The target is a member of the muconolactone Delta-isomerase family from Flammeovirgaceae, and the stretch used here may be one domain of the protein. Family members are best known as small enzymes from the bacterial breakdown of aromatic compounds.

Target sequence: MNYYMVDINLHREQSQNFKELIPKQKSFFHRLMHEGKILDYALSLDKSKIWISFSARSEKEVSDIISKFPLIDFFEVDVHPLAFQNRMNVLIPKVSLN

The site combines a helical face (Glu59 to Ser67), a short helical turn (Ile72 to Phe74), and strand and loop residues around Asn9 to Glu13 and Phe75 to Val79. Greasy residues such as Leu10, Ile72, Phe74 and Phe75 sit among many acids: Glu13, Asp64, Asp73, Glu76 and Asp78. The binder is an antibody Fv, numbered sequentially along each chain.

Starting design, heavy chain then light chain: VH: QVQLQESGPGLVAPSQSLSITCTVSGFSYLLHTVNWVRQPPGKGLEWLGMIGISGETFYNSALKSRLSISKDNSKSQVFLKMNSLHTDDTARYYCARDKFFSAAYWGQGTTLTVSS VL: DIVLTQSPASLSASVGETVTITCRASGNLDNDVAWYQQKQGKSPQLLVYSTSNLADGVPSRFSGSGSGTQYSLKINSLQPEDFGSYYCQHTGPSSRTFGGGTKLEIK

Modelled complex:
């Protein structure tokens, strides 16, 4: 199991076609998170950047997934293999549910 | 480092077809838009077309009927094909990879001479 | 297709001078404009993207500006290495038209 950081830049002005694809892109992200392929993602405050943490078997697998993103042609993408990634992985206390 | 290298036939007769390969080093999978640009001797730059990350292609409308761009992402290669060559197609042909949605990285170009 | 008209076509200037090159479009470019420098016998190099952003390693004496149909590249305090040809380009989503170029020569 390998980890990758994916940097996305959104410098191009958003068009109506871009806006129509946002729901499909979000659905695609949510599916990948459910499958354990995306660990998290974040959008910059100025909305010009997205960072995505991937877990995959290879860089080729990451790239193949990314190439199918609904918004891929509006994205400038860089893929970075990671030596490691530390994440908080704790049980959620039942106290918050009571 | 990102490097691009064009490879083409150099000399071709009129009415024949051109095939040029652009190899983009530094990646195991091509996740970049690639442009094709030519420059006739002593003249300016002319955009020929591009292929996006999705594989969608766009062409200079004046040349569209003669052009075909394709790619192999796993080999990081992009291909330009141009049919029905004229002597006016004599030029240096460049491939260029996008960054910031602009042609940020250029190959050194390959010269095509169209001559009988 | 959008037509780009670049002016002047050629320009002579001395080291230390400030010059401005203009790019006028037949339609709105939505700030999708790049500028390139090409020295004799070399490949073009990106200078400016999205109207006003300098590419990596480009000196701050270069600046881009404009909106709508009119854009400019300004070079303050010309250096010997700045002589060459300059091109504007519409960096649209489906078309990437170049201007006709400006040759900048030493006076």
């Amino acid at each position: 199991m390998n980890y990758y950081m994916v940097d996305i830049n959104l410098h191009r002005e958003q068009s109506q076609n871009f806006k129509e694809l946002i729901p499909k892109q979000k659905s695609f992200f949510h599916r990948l998170m459910h499958e354990g392929k995306i660990l998290d993602y974040a959008l910059s405050l100025d909305k010009s950047k997205i960072w995505i943490s991937f877990s995959a078997r290879s860089e080729k697998e990451v790239s193949d997934i990314i190439s199918k993103f609904p918004l891929i042609d509006f994205f400038e993408v860089d893929v970075h293999p990671l030596a490691f990634q530390n994440r908080m992985n704790v049980l959620i206390p039942k106290v918050s549910l009571n | 480092q990102v490097q691009l290298q064009e490879s083409g036939p150099g000399l071709v007769a009129p009415s024949q077809s051109l095939s040029i390969t652009c190899t983009v080093s530094g990646f195991s999978y091509l996740l970049h838009t690639v442009n094709w640009v030519r420059q006739p001797p002593g003249k300016g730059l002319e955009w020929l077309g591009m292929i996006g990350i999705s594989g969608e292609t766009f062409y200079n409308s004046a040349l569209k009927s003669r052009l075909s761009i394709s790619k192999d992402n796993s080999k990081s290669q992009v291909f330009l094909k141009m049919n029905s060559l004229h002597t006016d197609d004599t030029a240096r042909y460049y491939c260029a990879r996008d960054k910031f949605f602009s042609a940020a990285y250029w190959g050194q170009g390959t010269t095509l001479t169209v001559s009988s | 297709d959008i037509v780009l008209t670049q002016s002047p076509a050629s320009l002579s200037a001395s080291v230390g001078e400030t010059v401005t090159i203009t790019c006028r479009a037949s339609g709105n470019l939505d700030n999708d404009v790049a500028w390139y420098q090409q020295k004799q016998g070399k490949s073009p190099q990106l200078l400016v993207y999205s109207t006003s952003n300098l590419a990596d390693g480009v000196p701050s004496r270069f600046s881009g500006s404009g909106s709508g149909t009119q854009y400019s590249l300004k070079i303050n305090s010309l250096q010997p290495e700045d002589f060459g040809s300059y091109y504007c380009q519409h960096t649209g989503p489906s078309s990437r038209t170049f201007g006709g170029g400006t040759k900048l020569e030493i006076k």

Every structure and every verdict on binding below is computed; none of it has been measured. Each step is compared with the current lead, the best design so far.

Problem: Heavy-chain Lys99 and Phe100 sit in CDR-H3 beside target Glu76. The lysine packs on that acid, while Phe100 reaches it through a backbone hydrogen bond. What happens with the substitutions K99R and F100H together?

Solution: The pair is expected to enhance affinity, and it becomes the current lead. Arg99 now forms a salt bridge with Asp78, and His100 keeps the backbone bond to Glu76. A positive side chain among acids probably suits this spot, though the pair doesn't show which substitution matters more.

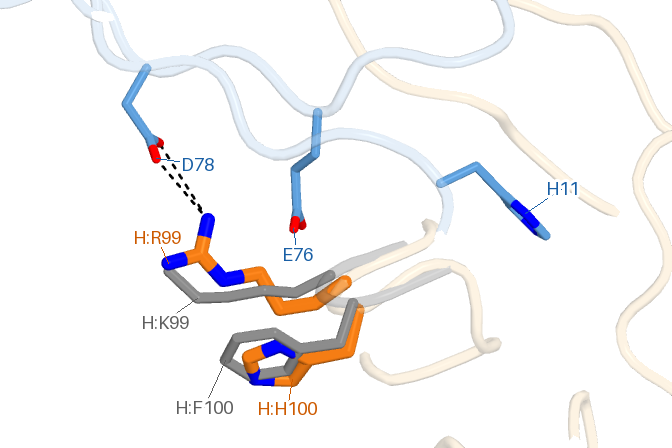
Close-up of heavy-chain K99R and F100H near target His11, Glu76 and Asp78, with the old side chains gray, the new ones orange and the target's residues blue. Here and below, any dashes link polar atoms that lie close in one sampled model; the text goes by what most predictions agree on, which may be fewer bonds.

Problem: Heavy-chain His100 touches Glu76 only through its backbone, and light-chain Ser50, in CDR-L2, has a marginal contact with target Arg12. Can H100A and S50W, one trimming and one adding bulk, improve on this?

Solution: Predicted affinity is about level, so the current lead stays. Ala100 keeps the backbone bond, and Trp50 packs on His11. Meanwhile, heavy-chain Phe101 loses packing on Leu10, Phe75 and Glu76, which may offset what the tryptophan adds.

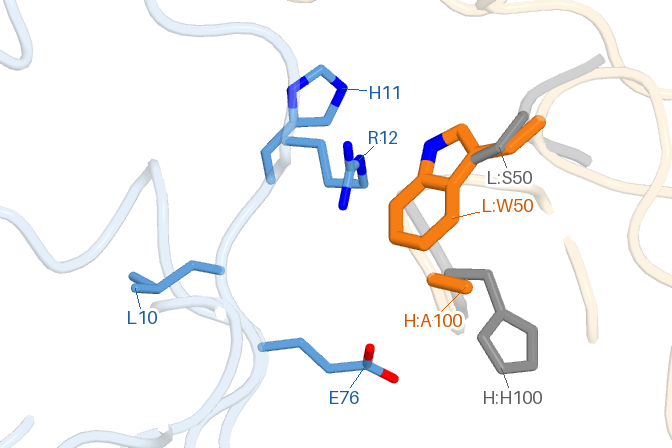
Close-up of heavy-chain H100A and light-chain S50W, with target Leu10, His11, Arg12 and Glu76.

Problem: Heavy-chain Ile53, in CDR-H2, packs on target Ser67 and Ile72 and makes a backbone hydrogen bond to Asp73. Does an aromatic ring do better here, through I53Y?

Solution: I53Y scores below the current lead in the model, and the lead is unchanged. Tyr53 keeps every listed contact, so the contacts don't explain the drop.

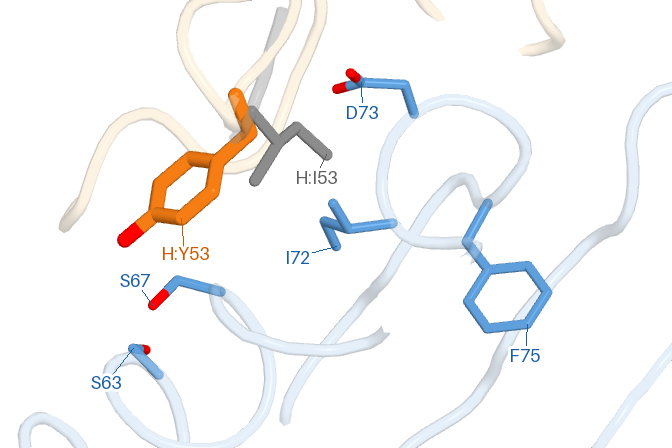
Close-up of heavy-chain I53Y, with target Ser63, Ser67, Ile72, Asp73 and Phe75.

Problem: Heavy-chain Ser54 bonds to target Asp73 through both its backbone and its side chain. Light-chain Asp32, in CDR-L1, packs on Glu13 despite their matching charges. What do S54D and D32S do together?

Solution: Predicted affinity is far lower, and the current lead stands. The model no longer places either new residue with confidence, so there are no new contacts to read. An aspartate facing Asp73 probably adds repulsion, but the two substitutions can't be separated here.

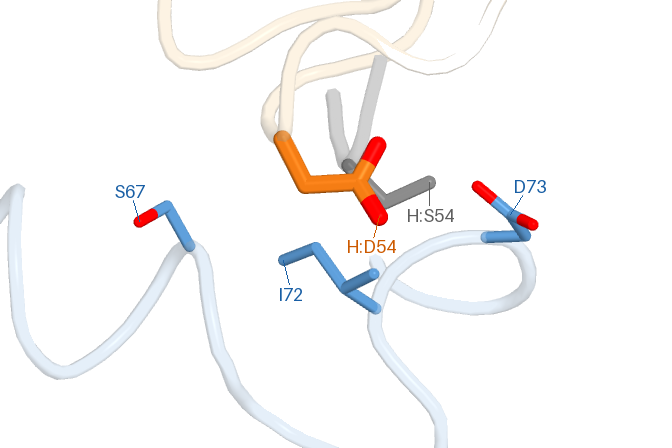
Close-up of heavy-chain S54D, with target Ser67, Ile72 and Asp73.

Problem: Light-chain Asp30, also in CDR-L1, sits near target Glu13, acid beside acid. Does D30E, which lengthens the side chain but keeps its charge, change anything?

Solution: Hardly: predicted affinity is about the same, and the current lead is kept. Glu30 now packs on Glu13, but the charge is unchanged, which may be why the extra reach brings no gain.

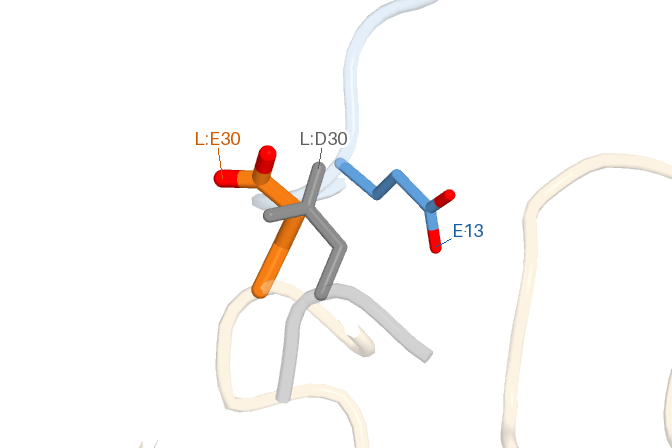
Close-up of light-chain D30E beside target Glu13.

Problem: I53Y returns in the heavy chain, this time with D32E in the light chain. Ile53 touches Ser67, Ile72 and Asp73, while Asp32 packs on Glu13. Does the new partner alter the picture for Tyr53?

Solution: The combination is expected to reduce affinity, leaving the current lead in place. Tyr53 again keeps its contacts, and Glu32 shifts to pack on His11. Elsewhere, heavy-chain Leu31 loses Ser63 and Phe101 loses Phe75. That lost packing may contribute, but the blame can't be divided between the two.

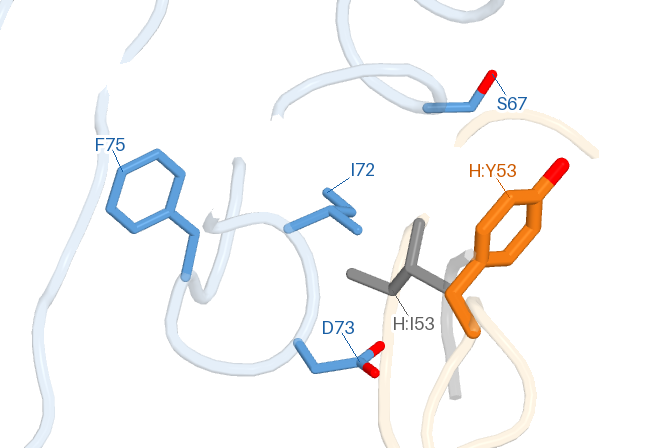
Close-up of heavy-chain I53Y, with target Ser67, Ile72, Asp73 and Phe75.

Problem: Heavy-chain Phe101 packs on target Leu10, His11, Phe74, Phe75 and Glu76, and heavy-chain Leu31, in CDR-H1, packs on Ser63. Can smaller or stiffer residues serve, through L31P and F101V?

Solution: The pair is expected to hurt badly, and the current lead remains. Neither Pro31 nor Val101 is confidently placed against the target. Valine is much smaller than phenylalanine and probably can't cover the same greasy patch, though the proline may be just as much at fault.

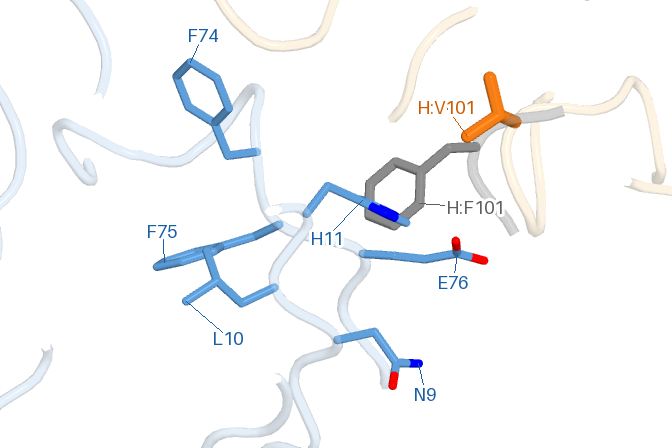
Close-up of heavy-chain F101V, with target Asn9, Leu10, His11, Phe74, Phe75 and Glu76.

Problem: Ile53 of the heavy chain can also be made smaller, with I53V. Alongside it comes N31G in the light chain, where Asn31 makes a backbone hydrogen bond to target Arg12. Is less side chain at both places an advantage?

Solution: Together they score above the current lead in the model and replace it. Val53 holds on to Ser67, Ile72 and the backbone bond to Asp73, whereas Gly31 has only a marginal contact with Arg12. Heavy-chain Leu31 gains Ile66 as Tyr29 loses Ser63. Valine is evidently large enough to keep the greasy contact, but the gain belongs to the pair.

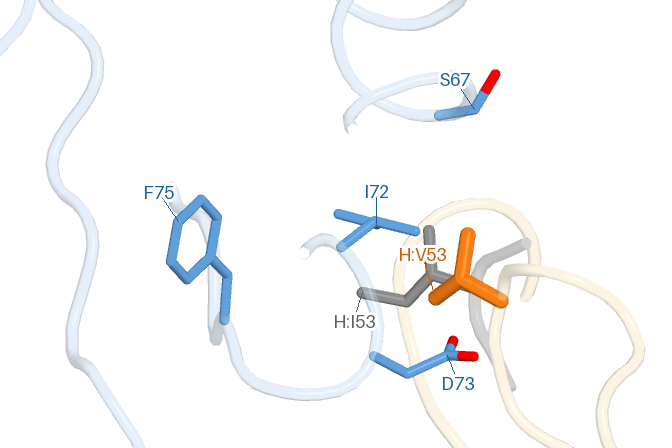
Close-up of heavy-chain I53V, with target Ser67, Ile72, Asp73 and Phe75.

Problem: Heavy-chain Ser54 still bonds to Asp73 through backbone and side chain. Would a positive charge beside that acid, from S54K alone, strengthen the hold?

Solution: Predicted affinity is lower, and the current lead is not replaced. Lys54 packs on Ile72 and Asp73 and its side chain bonds to the backbone of Pro70, but both of serine's hydrogen bonds to Asp73 are gone. Light-chain Asp32 and His90 also lose their bonds to Glu13. The small serine probably fits its place better than a long side chain.

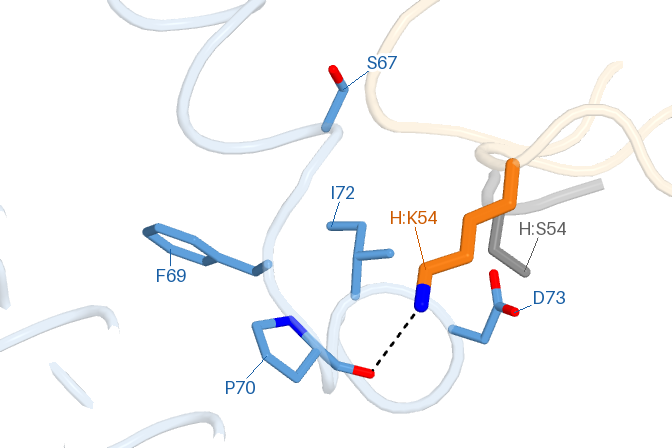
Close-up of heavy-chain S54K, with target Ser67, Phe69, Pro70, Ile72 and Asp73.

Problem: Heavy-chain Arg99 now forms salt bridges with both Glu76 and Asp78. Light-chain Asp32 packs on His11 and bonds to the backbone of Glu13, yet its charge matches that glutamate's. How do R99K and D32N fare together?

Solution: The result is a draw by prediction, and the current lead stays. Lys99 has only a slight contact with Glu76, while Asn32 still packs on His11. The lost salt bridges may cancel a benefit from the asparagine, which this pairing alone can't establish.

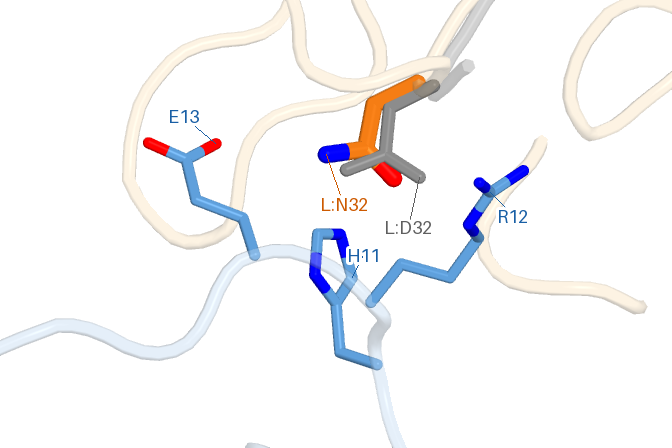
Close-up of light-chain D32N, with target His11, Arg12 and Glu13.

Problem: What does D32N do alone, with heavy-chain Arg99 left in place? The aspartate's contacts are those just described.

Solution: This single substitution is expected to help, and it becomes the current lead. Asn32 keeps its packing on His11 but gives up the bond to Glu13's backbone. Heavy-chain Tyr29 gains packing on Ser63 and a hydrogen bond to Asp64, while Leu31 loses Ile66. Removing a negative charge beside Glu13 is the likely reason. Set against the previous step, the result also favors arginine over lysine at heavy-chain 99.

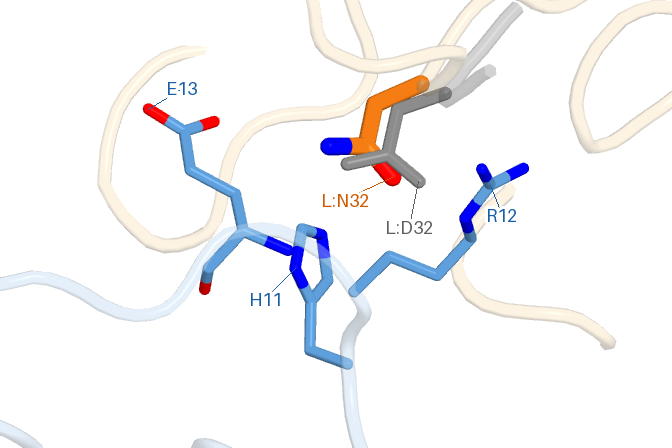
Close-up of light-chain D32N as a single substitution, with target His11, Arg12 and Glu13.

Problem: Heavy-chain Gly52, in CDR-H2, has only a faint contact with target Asp73, and light-chain Asn32 packs on His11. Can G52F add surface while N32R adds a positive charge near Glu13?

Solution: Predicted affinity comes out about even, so the current lead holds. Phe52 packs on Asp73, and Arg32 forms a salt bridge with Glu13. Against that, heavy-chain Phe101 loses packing on Asn9, Phe74 and Phe75, a loss of greasy contact that may balance the gains.

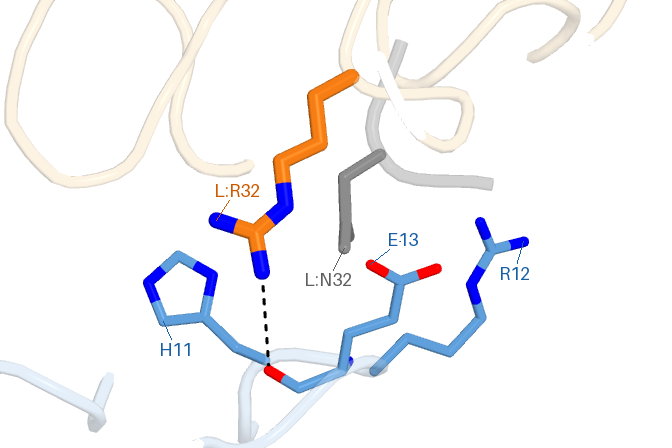
Close-up of light-chain N32R, with target His11, Arg12 and Glu13.

Problem: Heavy-chain Glu56 places a negative charge close to target Asp73. Does removing it with E56L help, when N32R is again made in the light chain, where Asn32 packs on His11?

Solution: The pair is expected to reduce affinity, and the current lead is retained. Leu56 has little contact with Asp73. Arg32 still packs on His11 and bonds to it and to the backbone of Arg12, this time without a salt bridge to Glu13. Light-chain Pro93 loses Phe74. The contacts don't settle which substitution does the harm.

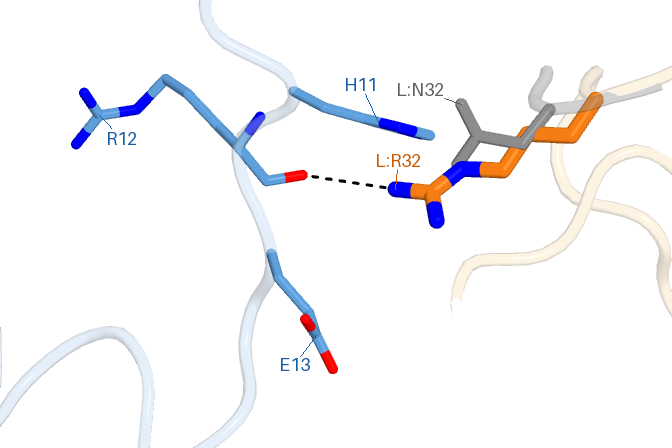
Close-up of light-chain N32R, made alongside E56L, with target His11, Arg12 and Glu13.

Problem: Heavy-chain Arg99 packs on Glu76 and forms salt bridges with Glu76 and Asp78; light-chain Asp30 only grazes Arg12 and Glu13. What follows from R99H and D30W?

Solution: The two score below the current lead in the model, which keeps its place. His99 makes a hydrogen bond to Glu76 but loses the link to Asp78, while Trp30 packs on Glu13. Histidine carries less positive charge than arginine, a probable cost here, though the tryptophan's share is unknown.

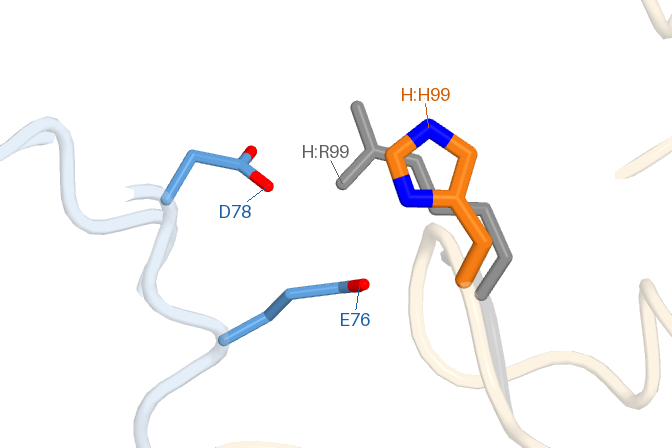
Close-up of heavy-chain R99H, with target Glu76 and Asp78.

Problem: Light-chain Pro93, in CDR-L3, packs on target His11, Glu13 and Phe74. Does a long, positive side chain, from P93K, make more of the nearby acids?

Solution: No clear change is predicted, and the current lead stays. Lys93 packs on Glu13, Asp73 and Phe74 and adds a backbone hydrogen bond to Glu13. In exchange, heavy-chain Tyr29 loses its bond to Asp64 and light-chain Asn32 its packing on His11, so gains and losses may simply cancel.

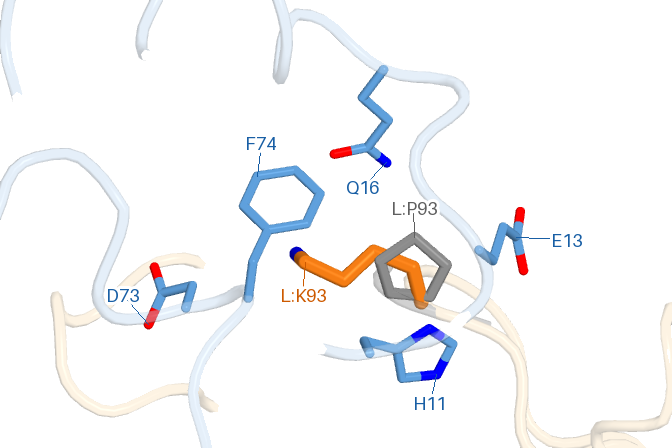
Close-up of light-chain P93K, with target His11, Glu13, Gln16, Asp73 and Phe74.

Problem: G52F comes back in the heavy chain, with light-chain Asn32 left alone. Its partner is T91L in CDR-L3, where Thr91 makes a backbone hydrogen bond to His11. Does the phenylalanine pay off in this setting?

Solution: Predicted affinity is higher, and this pair becomes the current lead. Phe52 packs on Asp73, while Leu91 has no steady contact with the target. Heavy-chain Leu31 gains Ile66 and Ser67, though Phe101 loses Asn9 and Phe74. The added aromatic surface at 52 may help, but T91L could matter as well.

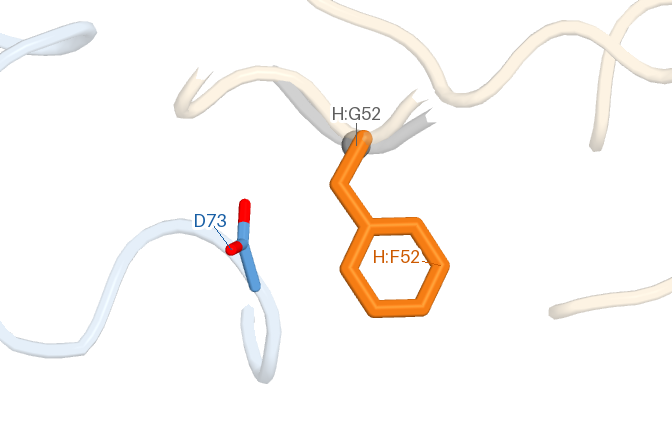
Close-up of heavy-chain G52F beside target Asp73.

That lead is the overall best design. It carries K99R, F100H, I53V and G52F in the heavy chain and N31G, D32N and T91L in the light chain. Its predicted affinity is far higher than the starting design's, and the model is confident of the interface.

Best design, heavy chain then light chain: VH: QVQLQESGPGLVAPSQSLSITCTVSGFSYLLHTVNWVRQPPGKGLEWLGMIFVSGETFYNSALKSRLSISKDNSKSQVFLKMNSLHTDDTARYYCARDRHFSAAYWGQGTTLTVSS VL: DIVLTQSPASLSASVGETVTITCRASGNLDGNVAWYQQKQGKSPQLLVYSTSNLADGVPSRFSGSGSGTQYSLKINSLQPEDFGSYYCQHLGPSSRTFGGGTKLEIK

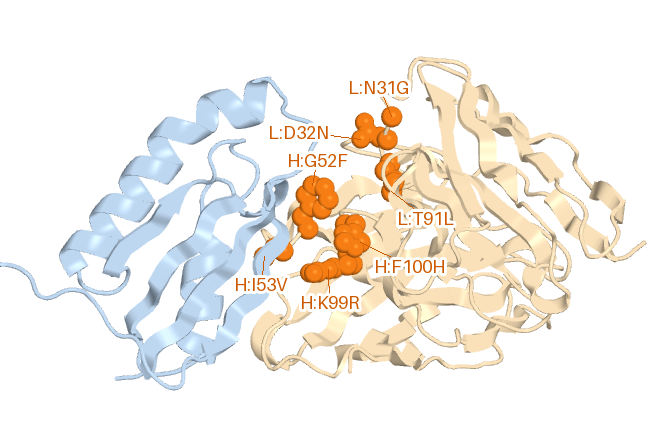
The whole complex of the best design, with the target pale blue, the binder pale orange and the side chains that differ from the start shown as orange spheres.

What does this target want from a binder? The predictions favor a heavy chain that does most of the work. At 99, they favor arginine, whose positive charge can meet Glu76 and Asp78; lysine looks weaker, and histidine fell short in a pair. At 101, a large aromatic covers the greasy patch around Leu10 and Phe75, and valine is a risk, although it was tried only with L31P. Position 100 appears tolerant, since its contact comes from the backbone.

In CDR-H2, position 53 favors a compact greasy residue against Ser67 and Ile72. Valine did well in a pair, while tyrosine disappointed both times. Position 54 favors a small serine bonded to Asp73; lysine is predicted to hurt, and aspartate failed badly in a pair. Phenylalanine at 52 is promising but was never tested alone. In CDR-H1, Tyr29 and Leu31 support the helix side through Asp64, Ser63, Ile66 and Ser67.

The light chain plays a smaller part. At 32, near Glu13, the predictions favor neutral asparagine over aspartate, and arginine brought no gain in either pairing. The broad advice is to place positive charge where it can reach Glu76 and Asp78, keep new negative charge away from Asp73 and Glu13, and protect the greasy packing in the middle.